The target is a DivIVA domain-containing protein from Ornithinimicrobium.

Target sequence: MSTDDTPTVPVPDGVSEGDLPQPGEFPTTRVSQGYKPEQVDALIEDVFDAVRTGSPAPSIADAKFDATRGVRKGYEEEAVDDYLDELSEALGQDPTPEPDDGTTTGTE

Starting antibody Fv, numbered sequentially along each chain: VH: EVQLQQSGAELVKPGASVKLSCKASGYTFTRYQMHWVKQRPGRGLEWIGRIHYTRGHTKYNLKFKSKATLTVDKPSSTAYMQLSSLTSEDSAVYYCARKPSRSGSSEIYWGQGTTLTVSS VL: QAVVTQESALTTSPGETVTLTCRSSTGAVLDPYDVNWVQEKPRHLFTGLIGGKNKRMPGVPARFSGSLIGNKAALTITGAQTEDEAIYFCALRHDNLHVFGGGTKLTVL

Folding the sequences together gives this model.
């Protein structure tokens, strides 16, 4: 469902695990929904493992995370997204994206 | 280098809707969260919400959840905020703001603001 | 929900050091990631000063610095100048949301 279906991208030559930003502890939600922590943690571990082994890493732009429900705490999405943007940059993953130039939201 | 160019001033009647725009240049837009902020005289600043271009995730201040709708158009590097069912309480200056891709920190750049006047 | 409190006004003189504070009703401000400072000058000119992690924005003079002091966030202007007369807002992250303080009007005489 989640990260198992995420496409992968080759890691550029010369990127080592020491070049990657460390995630630290993400703040968790109190009342609002957040990302499910296990899904975020799994993506990050898969990225670090790919770099350690020289394997293709998950595409961070394509990663999706389910929201937490009820009283369960999740990771605050803003902090996770900020980290993932740094991680994507360190991996040299091209965020341009599917600039399929198609309109993506709304009826614009 | 980073620029956020917002659309021009609007004068609208109560009950209408308006769509404000914020065009970004000087960065790789797909890595960024765009925030929107409201300023009324004497009332300070209120955070409206944010949108992430690539993941499409939005988060709203609960006060604005039925008032504002945030969207993006990736090909034009433009973020939009639609405000619905306008009343005089919506008269304000509205700003977009975002973080740069290369900082590794939570820095925010601001647009110049769009003045909205809701008047009968 | 959360209320962010700043001094309503402060007065200083050129060359003096002044510290503006920013306090949250929800508790101590413990993580500089959560803190942003912005300056407003006339005609709605907003300039980001200090981003998260107390990072000074590019082009902001070195006399501006962010810190945590006690349970509050702080903006210090070391050697204030007349062009620093402005309104200063802090914004604090809490529970995936942002809340602005009411702003401090700084007068430099």
């Amino acid at each position: 469902m989640s990260t198992d279906d995420t496409p992968t991208v080759p890691v550029p030559d010369g990127v080592s695990e020491g070049d990657l930003p460390q995630p630290g502890e993400f703040p968790t939600t109190r009342v609002s929904q957040g990302y499910k922590p296990e899904q975020v943690d799994a993506l990050i571990e898969d990225v670090f493992d790919a770099v350690r082994t020289g394997s293709p890493a998950p595409s961070i732009a394509d990663a999706k995370f389910d929201a937490t429900r009820g009283v369960r705490k999740g990771y605050e999405e803003e902090a996770v997204d900020d980290y993932l943007d740094e991680l994507s940059e360190a991996l040299g993953q091209d965020p341009t994206p599917e600039p399929d130039d198609g309109t993506t939201t709304g009826t614009e | 280098e980073v620029q956020l160019q917002q659309s021009g001033a609007e004068l609208v009647k109560p009950g209408a809707s308006v769509k404000l725009s914020c065009k970004a240049s000087g960065y790789t837009f797909t890595r960024y969260q765009m925030h929107w902020v409201k300023q009324r005289p004497g009332r300070g600043l209120e955070w409206i919400g944010r949108i992430h271009y690539t993941r499409g995730h939005t988060k709203y201040n609960l006060k604005f959840k039925s008032k504002a709708t945030l969207t993006v158009d990736k090909p034009s590097s433009t973020a939009y905020m639609q405000l619905s069912s306008l009343t005089s309480e919506d008269s304000a200056v509205y700003y977009c703001a975002r973080k740069p891709s290369r900082s590794g920190s939570s820095e925010i750049y601001w647009g110049q603001g769009t003045t909205l006047t809701v008047s009968s | 929900q959360a209320v962010v409190t700043q001094e309503s006004a402060l007065t200083t003189s050129p060359g003096e050091t002044v510290t503006l504070t920013c306090r949250s009703s929800t508790g101590a401000v413990l993580d500089p990631y959560d803190v942003n400072w912005v300056q407003e000058k006339p005609r709605h000119l907003f300039t980001g000063l200090i981003g998260g992690k107390n990072k000074r924005m590019p082009g902001v003079p070195a006399r501006f610095s962010g810190s945590l002091i006690g349970n509050k966030a702080a903006l210090t202007i070391t050697g204030a100048q007349t062009e620093d007369e402005a309104i200063y807002f802090c914004a604090l992250r809490h529970d995936n949301l942002h809340v602005f303080g009411g702003g401090t009007k700084l007068t430099v005489l």

Every structure here, and every gain, loss or tie, is a computational estimate rather than a measurement.

## Trial 1

Q: What do heavy-chain T30F + light-chain N96H do?

A: Predicted affinity is far lower. In the starting design, our template, T30 hydrogen-bonds to the backbone of target P95, and N96 to the target's acidic E76–E78 stretch. Bulky rings may disrupt those bonds, but the variant has no reliable pose to confirm it.

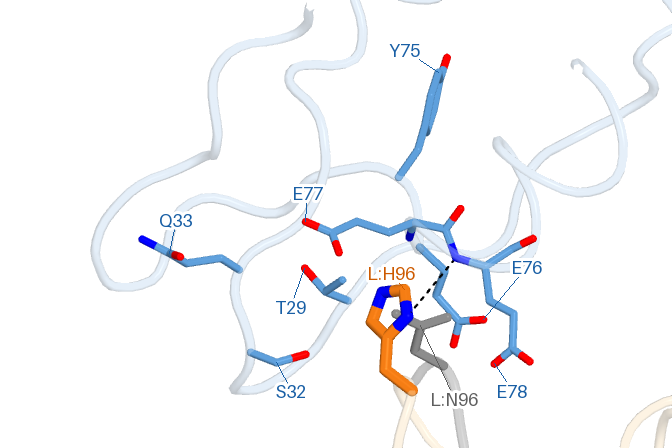
Light-chain N96H near target E76, E77 and E78, with the old side chain gray, the new one orange and target residues blue. Only one of the repeated predictions is pictured each time, with dashes for its possible hydrogen bonds; the description keeps to bonds found in a majority of the models.

## Trial 2

Q: How do heavy-chain T30A + R50K + S101A fare?

A: The variant is much less likely to bind, by the model. R50 forms a salt bridge with target E78, while S101 has no steady partner. Lysine keeps the charge but lacks arginine's broad hydrogen-bonding tip, and both alanines remove a hydroxyl. Without a dependable pose, the cause stays open.

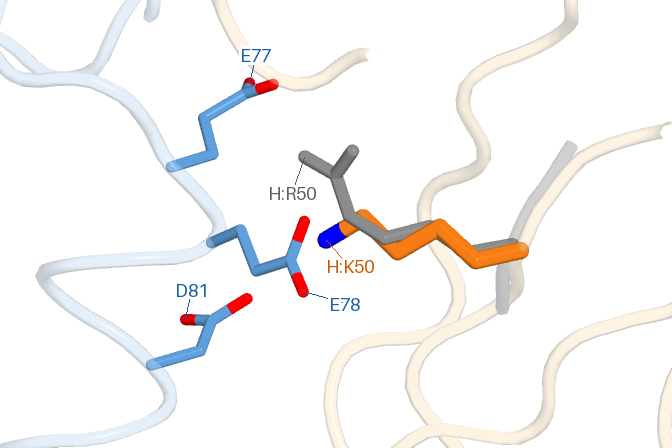
Heavy-chain R50K beside target E77, E78 and D81.

## Trial 3

Q: What about heavy-chain R50E + T54I + R55S?

A: This is a far poorer predicted binder, and its placement is uncertain. In the template, T54 rests against target A61, and the two arginines pair with target E78, D81 and D85. Removing one positive charge and reversing another probably suits this acidic helix badly.

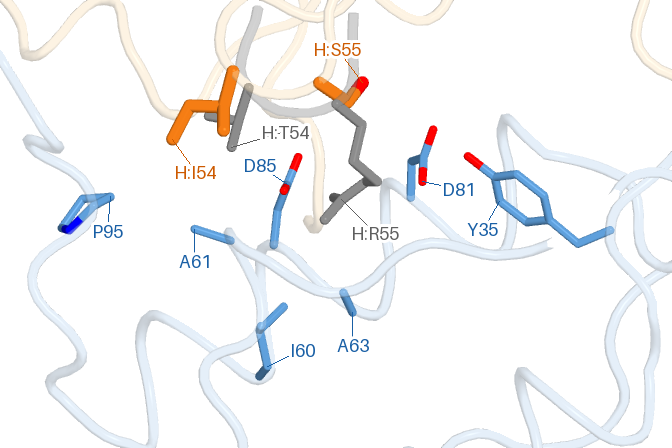
Heavy-chain R55S + T54I, overlaid on the template's pose, near target A61, D81 and D85.

## Trial 4

Q: What follows from heavy-chain S101H + light-chain Y33H?

A: Predicted affinity is lower. The pose shifts, and H101 gains hydrogen bonds to target E89 and D94. However, H33 keeps neither the tyrosine's contact with target A79 nor its hydrogen bond to D82. The losses may outweigh the gains.

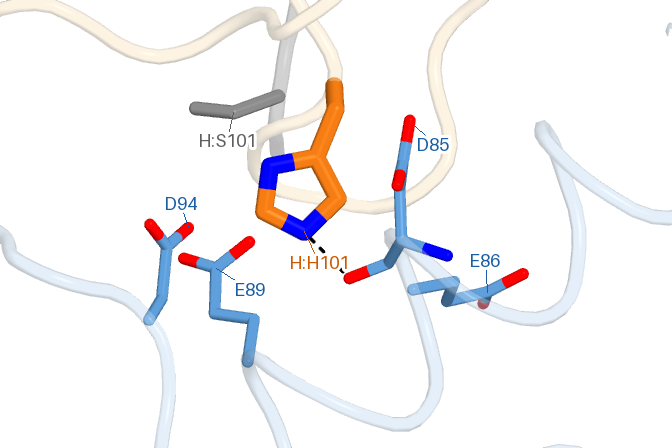
Heavy-chain S101H with target D85, E89 and D94.

## Trial 5

Q: How does the template respond to heavy-chain R55L + K59R?

A: It becomes a much poorer predicted binder. In a shifted pose, L55 leans on target Y35, giving up the arginine's salt bridges to D81 and D85. Heavy-chain position 59 trades its bridge to target E77 for one to E76. The charge lost at 55 is the likelier culprit.

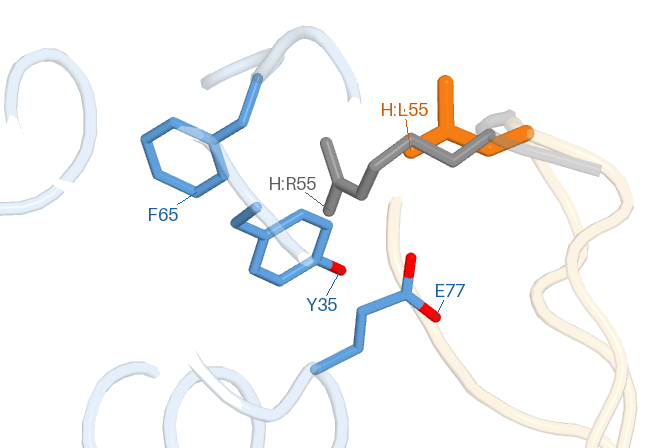
Heavy-chain R55L near target Y35, F65 and E77, with the template overlaid on the new pose.

## Trial 6

Q: What is the effect of heavy-chain Y32N + R102K?

A: Predicted affinity is about the same, so the template stays. Either residue at 32 only grazes target D85. K102 meets target E86 where arginine had no steady contact, while a few contacts elsewhere drop out.

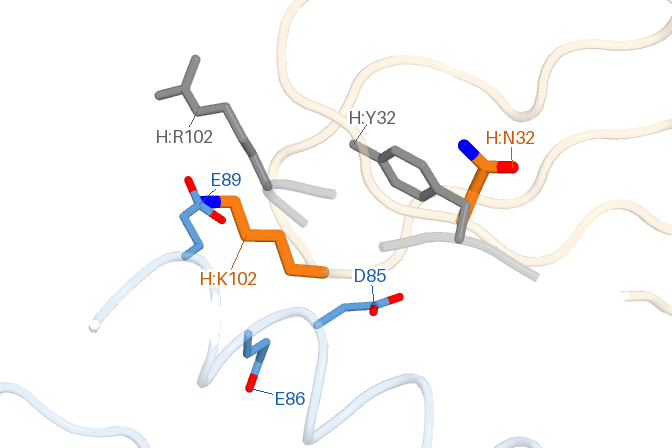
Heavy-chain R102K + Y32N near target D85, E86 and E89, with the template overlaid on the new pose.

## Trial 7

Q: And heavy-chain R55G + S101Y?

A: By the model, binding is far less likely. Glycine cannot replace R55's salt bridges or its packing against target L84, and tyrosine adds bulk where S101 had no steady partner. No trustworthy pose emerges, and either swap could be responsible.

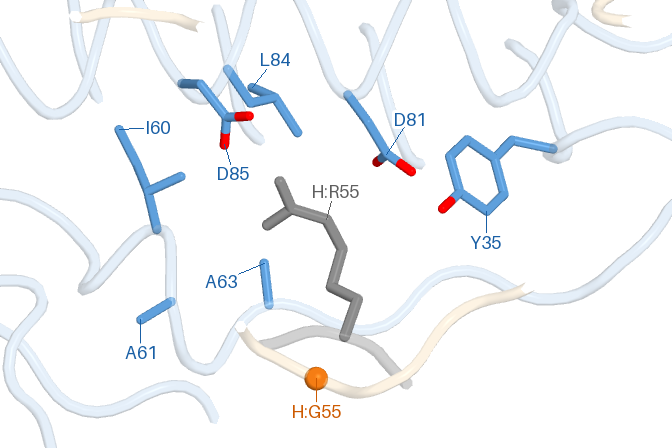
Heavy-chain R55G, overlaid on the template's pose, near target D81, L84 and D85.

## Trial 8

Q: What comes of heavy-chain R31Y + light-chain N96D?

A: Predicted affinity is higher, and both swaps enter the template. The pose shifts. R31 lay against target D85 and E89, whereas Y31 has no steady contact. D96, shaped much like asparagine, keeps the hydrogen bonds to the backbone of target E77 and E78, but puts a negative charge beside the target's glutamates. These contacts do not explain the gain.

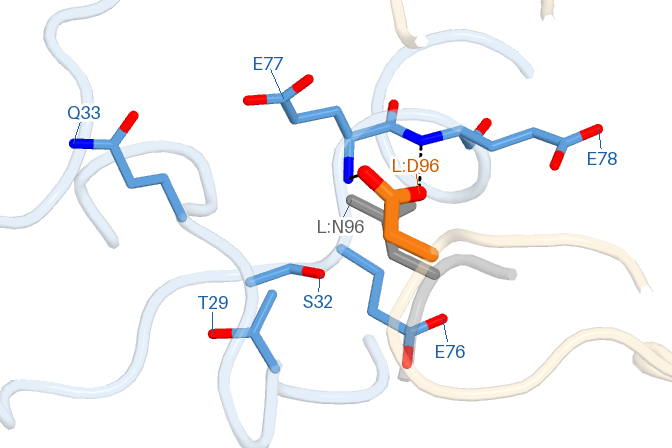
Light-chain N96D beside target E76, E77 and E78.

## Trial 9

Q: What do heavy-chain S101R + S103R bring?

A: They give a far poorer predicted binder. The template's serines only brush the target, around E89. Arginines look complementary to this acidic patch, yet the variant cannot be placed reliably. Crowding is one possible reason.

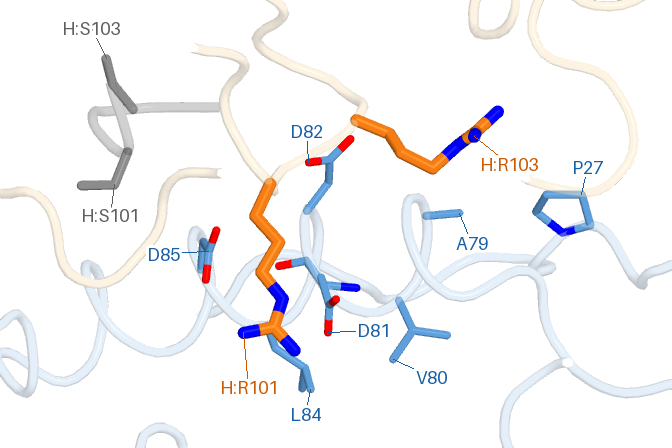
Heavy-chain S101R + S103R, overlaid on the template's pose, near target D81, D82 and D85.

## Trial 10

Q: How do heavy-chain K99A + G104R compare with the template?

A: The variant is less likely to bind, by the model. A99 loses the lysine's salt bridge to target D82. R104 forms one with target E89, where glycine only skimmed E86, and the pose moves. One salt bridge apparently need not substitute for another.

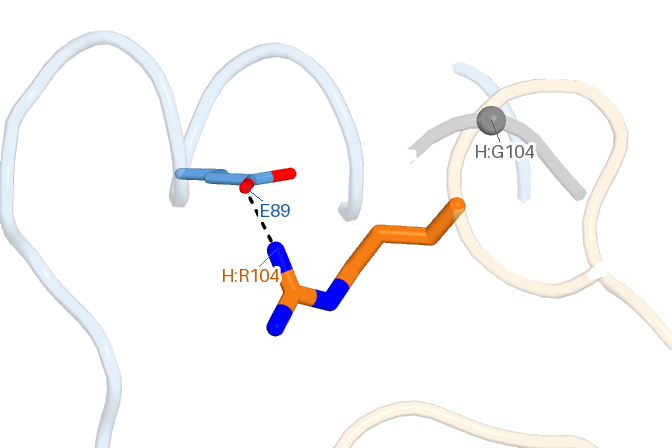
Heavy-chain G104R and target E89, with the template overlaid on the new pose.

## Trial 11

Q: What happens with heavy-chain T54I + S101R + S103R?

A: Predicted affinity is much lower. I54 touches target A61 as threonine did. R101 turns a glancing contact with target E89 into a salt bridge, while R103 finds no steady partner. The binder shifts, and heavy-chain H57 loses its hold on target E77, which may cost more than the bridge earns.

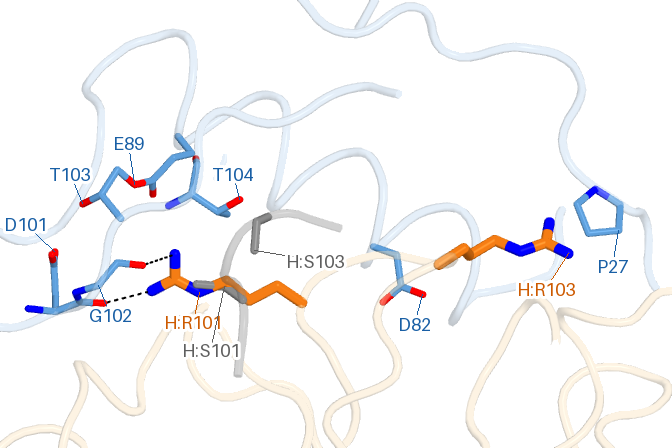
Heavy-chain S101R + S103R near target D82 and E89, with the template overlaid on the new pose.

## Trial 12

Q: Where do heavy-chain T28N + Y32H lead?

A: To a comparable predicted binder, and neither swap is kept. T28 hardly reached target P97, while N28 hydrogen-bonds to target D94. H32, like tyrosine, only grazes target D85. These fringe contacts seem to matter little.

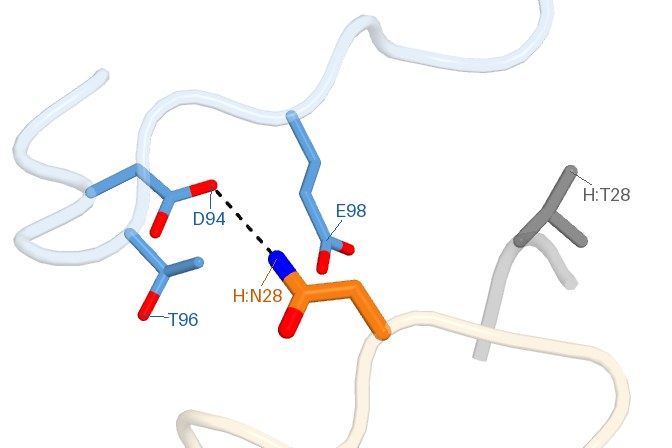
Heavy-chain T28N near target D94, T96 and E98, with the template overlaid on the new pose.

## Trial 13

Q: What about heavy-chain R50Y + R55L + light-chain D95Y?

A: The model makes binding far less likely and offers no dependable pose. The swaps remove both arginines that paired with target E78, D81 and D85. They also replace D95, whose compact carboxylate hydrogen-bonds to the backbone of target R30, V31 and S32. Any of these losses could matter.

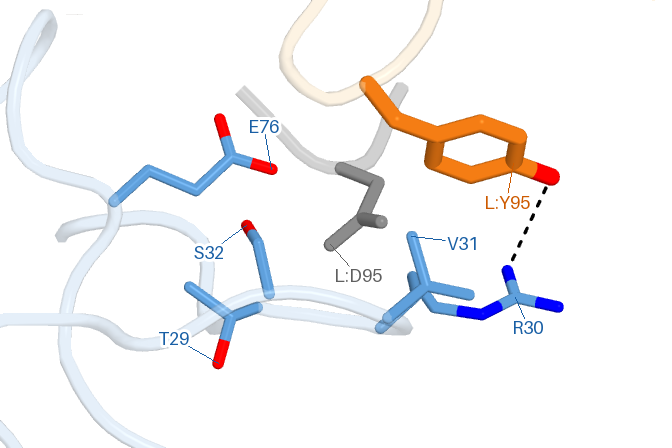
Light-chain D95Y beside target R30, V31 and S32.

## Trial 14

Q: How do heavy-chain T30A + H52R fare?

A: The result is a much poorer predicted binder. A30 loses threonine's contact with target P97. H52 lay against target D81 and D85, hydrogen-bonding to the latter, while R52 forms salt bridges with both, plus E78 and D82. But the pose shifts, and heavy-chain R50 and H57 lose contacts, so the longer side chain may gain at its neighbours' expense.

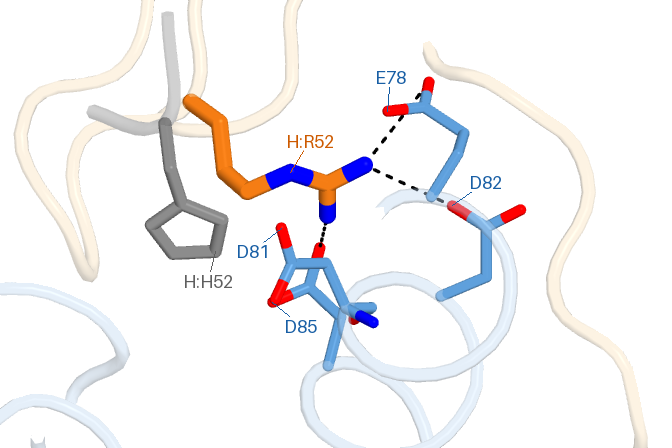
Heavy-chain H52R among target E78, D81, D82 and D85.

## Trial 15

Q: What do heavy-chain T30S + T54I + S103R do?

A: They make a better predicted binder, which becomes the template. S30 lets go of target P97, and I54 rests on P95 instead of A61. Where serine only brushed target E89, R103 forms a salt bridge with E86, lies against D82 and Y83, and hydrogen-bonds to the backbone of Q22.

Heavy-chain S101 now hydrogen-bonds to target D82 and D85, although heavy-chain Q33 and light-chain Y33 lose their bonds to D82. Trial 11 also carries T54I + S103R, suggesting that R103 benefits from serine at 101, though T30S differs too.

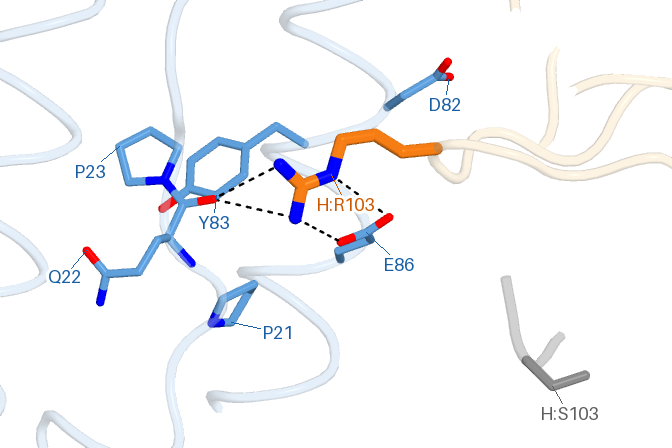
Heavy-chain S103R near target Q22, D82, Y83 and E86, with the previous template overlaid on the new pose.

## What the target wants

The best design comes from trial 15 and carries heavy-chain T30S + R31Y + T54I + S103R + light-chain N96D. Its predicted affinity is far higher than the starting design's, and its interface is modelled with confidence.

Final sequence: VH: EVQLQQSGAELVKPGASVKLSCKASGYTFSYYQMHWVKQRPGRGLEWIGRIHYIRGHTKYNLKFKSKATLTVDKPSSTAYMQLSSLTSEDSAVYYCARKPSRRGSSEIYWGQGTTLTVSS VL: QAVVTQESALTTSPGETVTLTCRSSTGAVLDPYDVNWVQEKPRHLFTGLIGGKNKRMPGVPARFSGSLIGNKAALTITGAQTEDEAIYFCALRHDDLHVFGGGTKLTVL

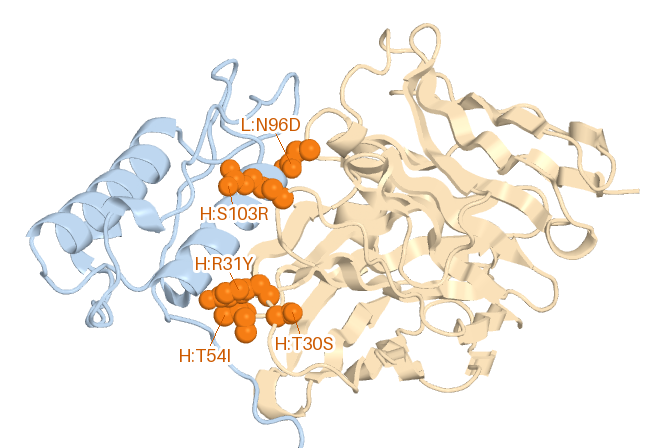
The final complex, with the target pale blue, the binder pale orange and side chains that differ from the start as orange spheres.

The predictions favor well-placed positive charges along the target's acidic E77–E89 stretch. Heavy-chain K59 pairs with target E77, R50 and K99 with E78, R55 with D81 and D85, R103 with E86, and R102 with E89. Light-chain R93 also pairs with target E78.

Between these charges, they favor hydrogen-bonding side chains: heavy-chain H52, H57 and the small S101. Light-chain D95 and D96 supply short acceptors for the target's backbone, despite nearby like charges. Heavy-chain Y31 and I54 add nonpolar packing against target P95 in the final pose.

The predictions argue against replacing heavy-chain R50, R55 or S101. Every variant that does so is a poorer predicted binder, although none tests a swap alone. They also discourage adding arginine simply because the target is acidic: new salt bridges from heavy-chain 52, 101 and 104 all come with shifted poses, lost contacts and lower predicted affinity.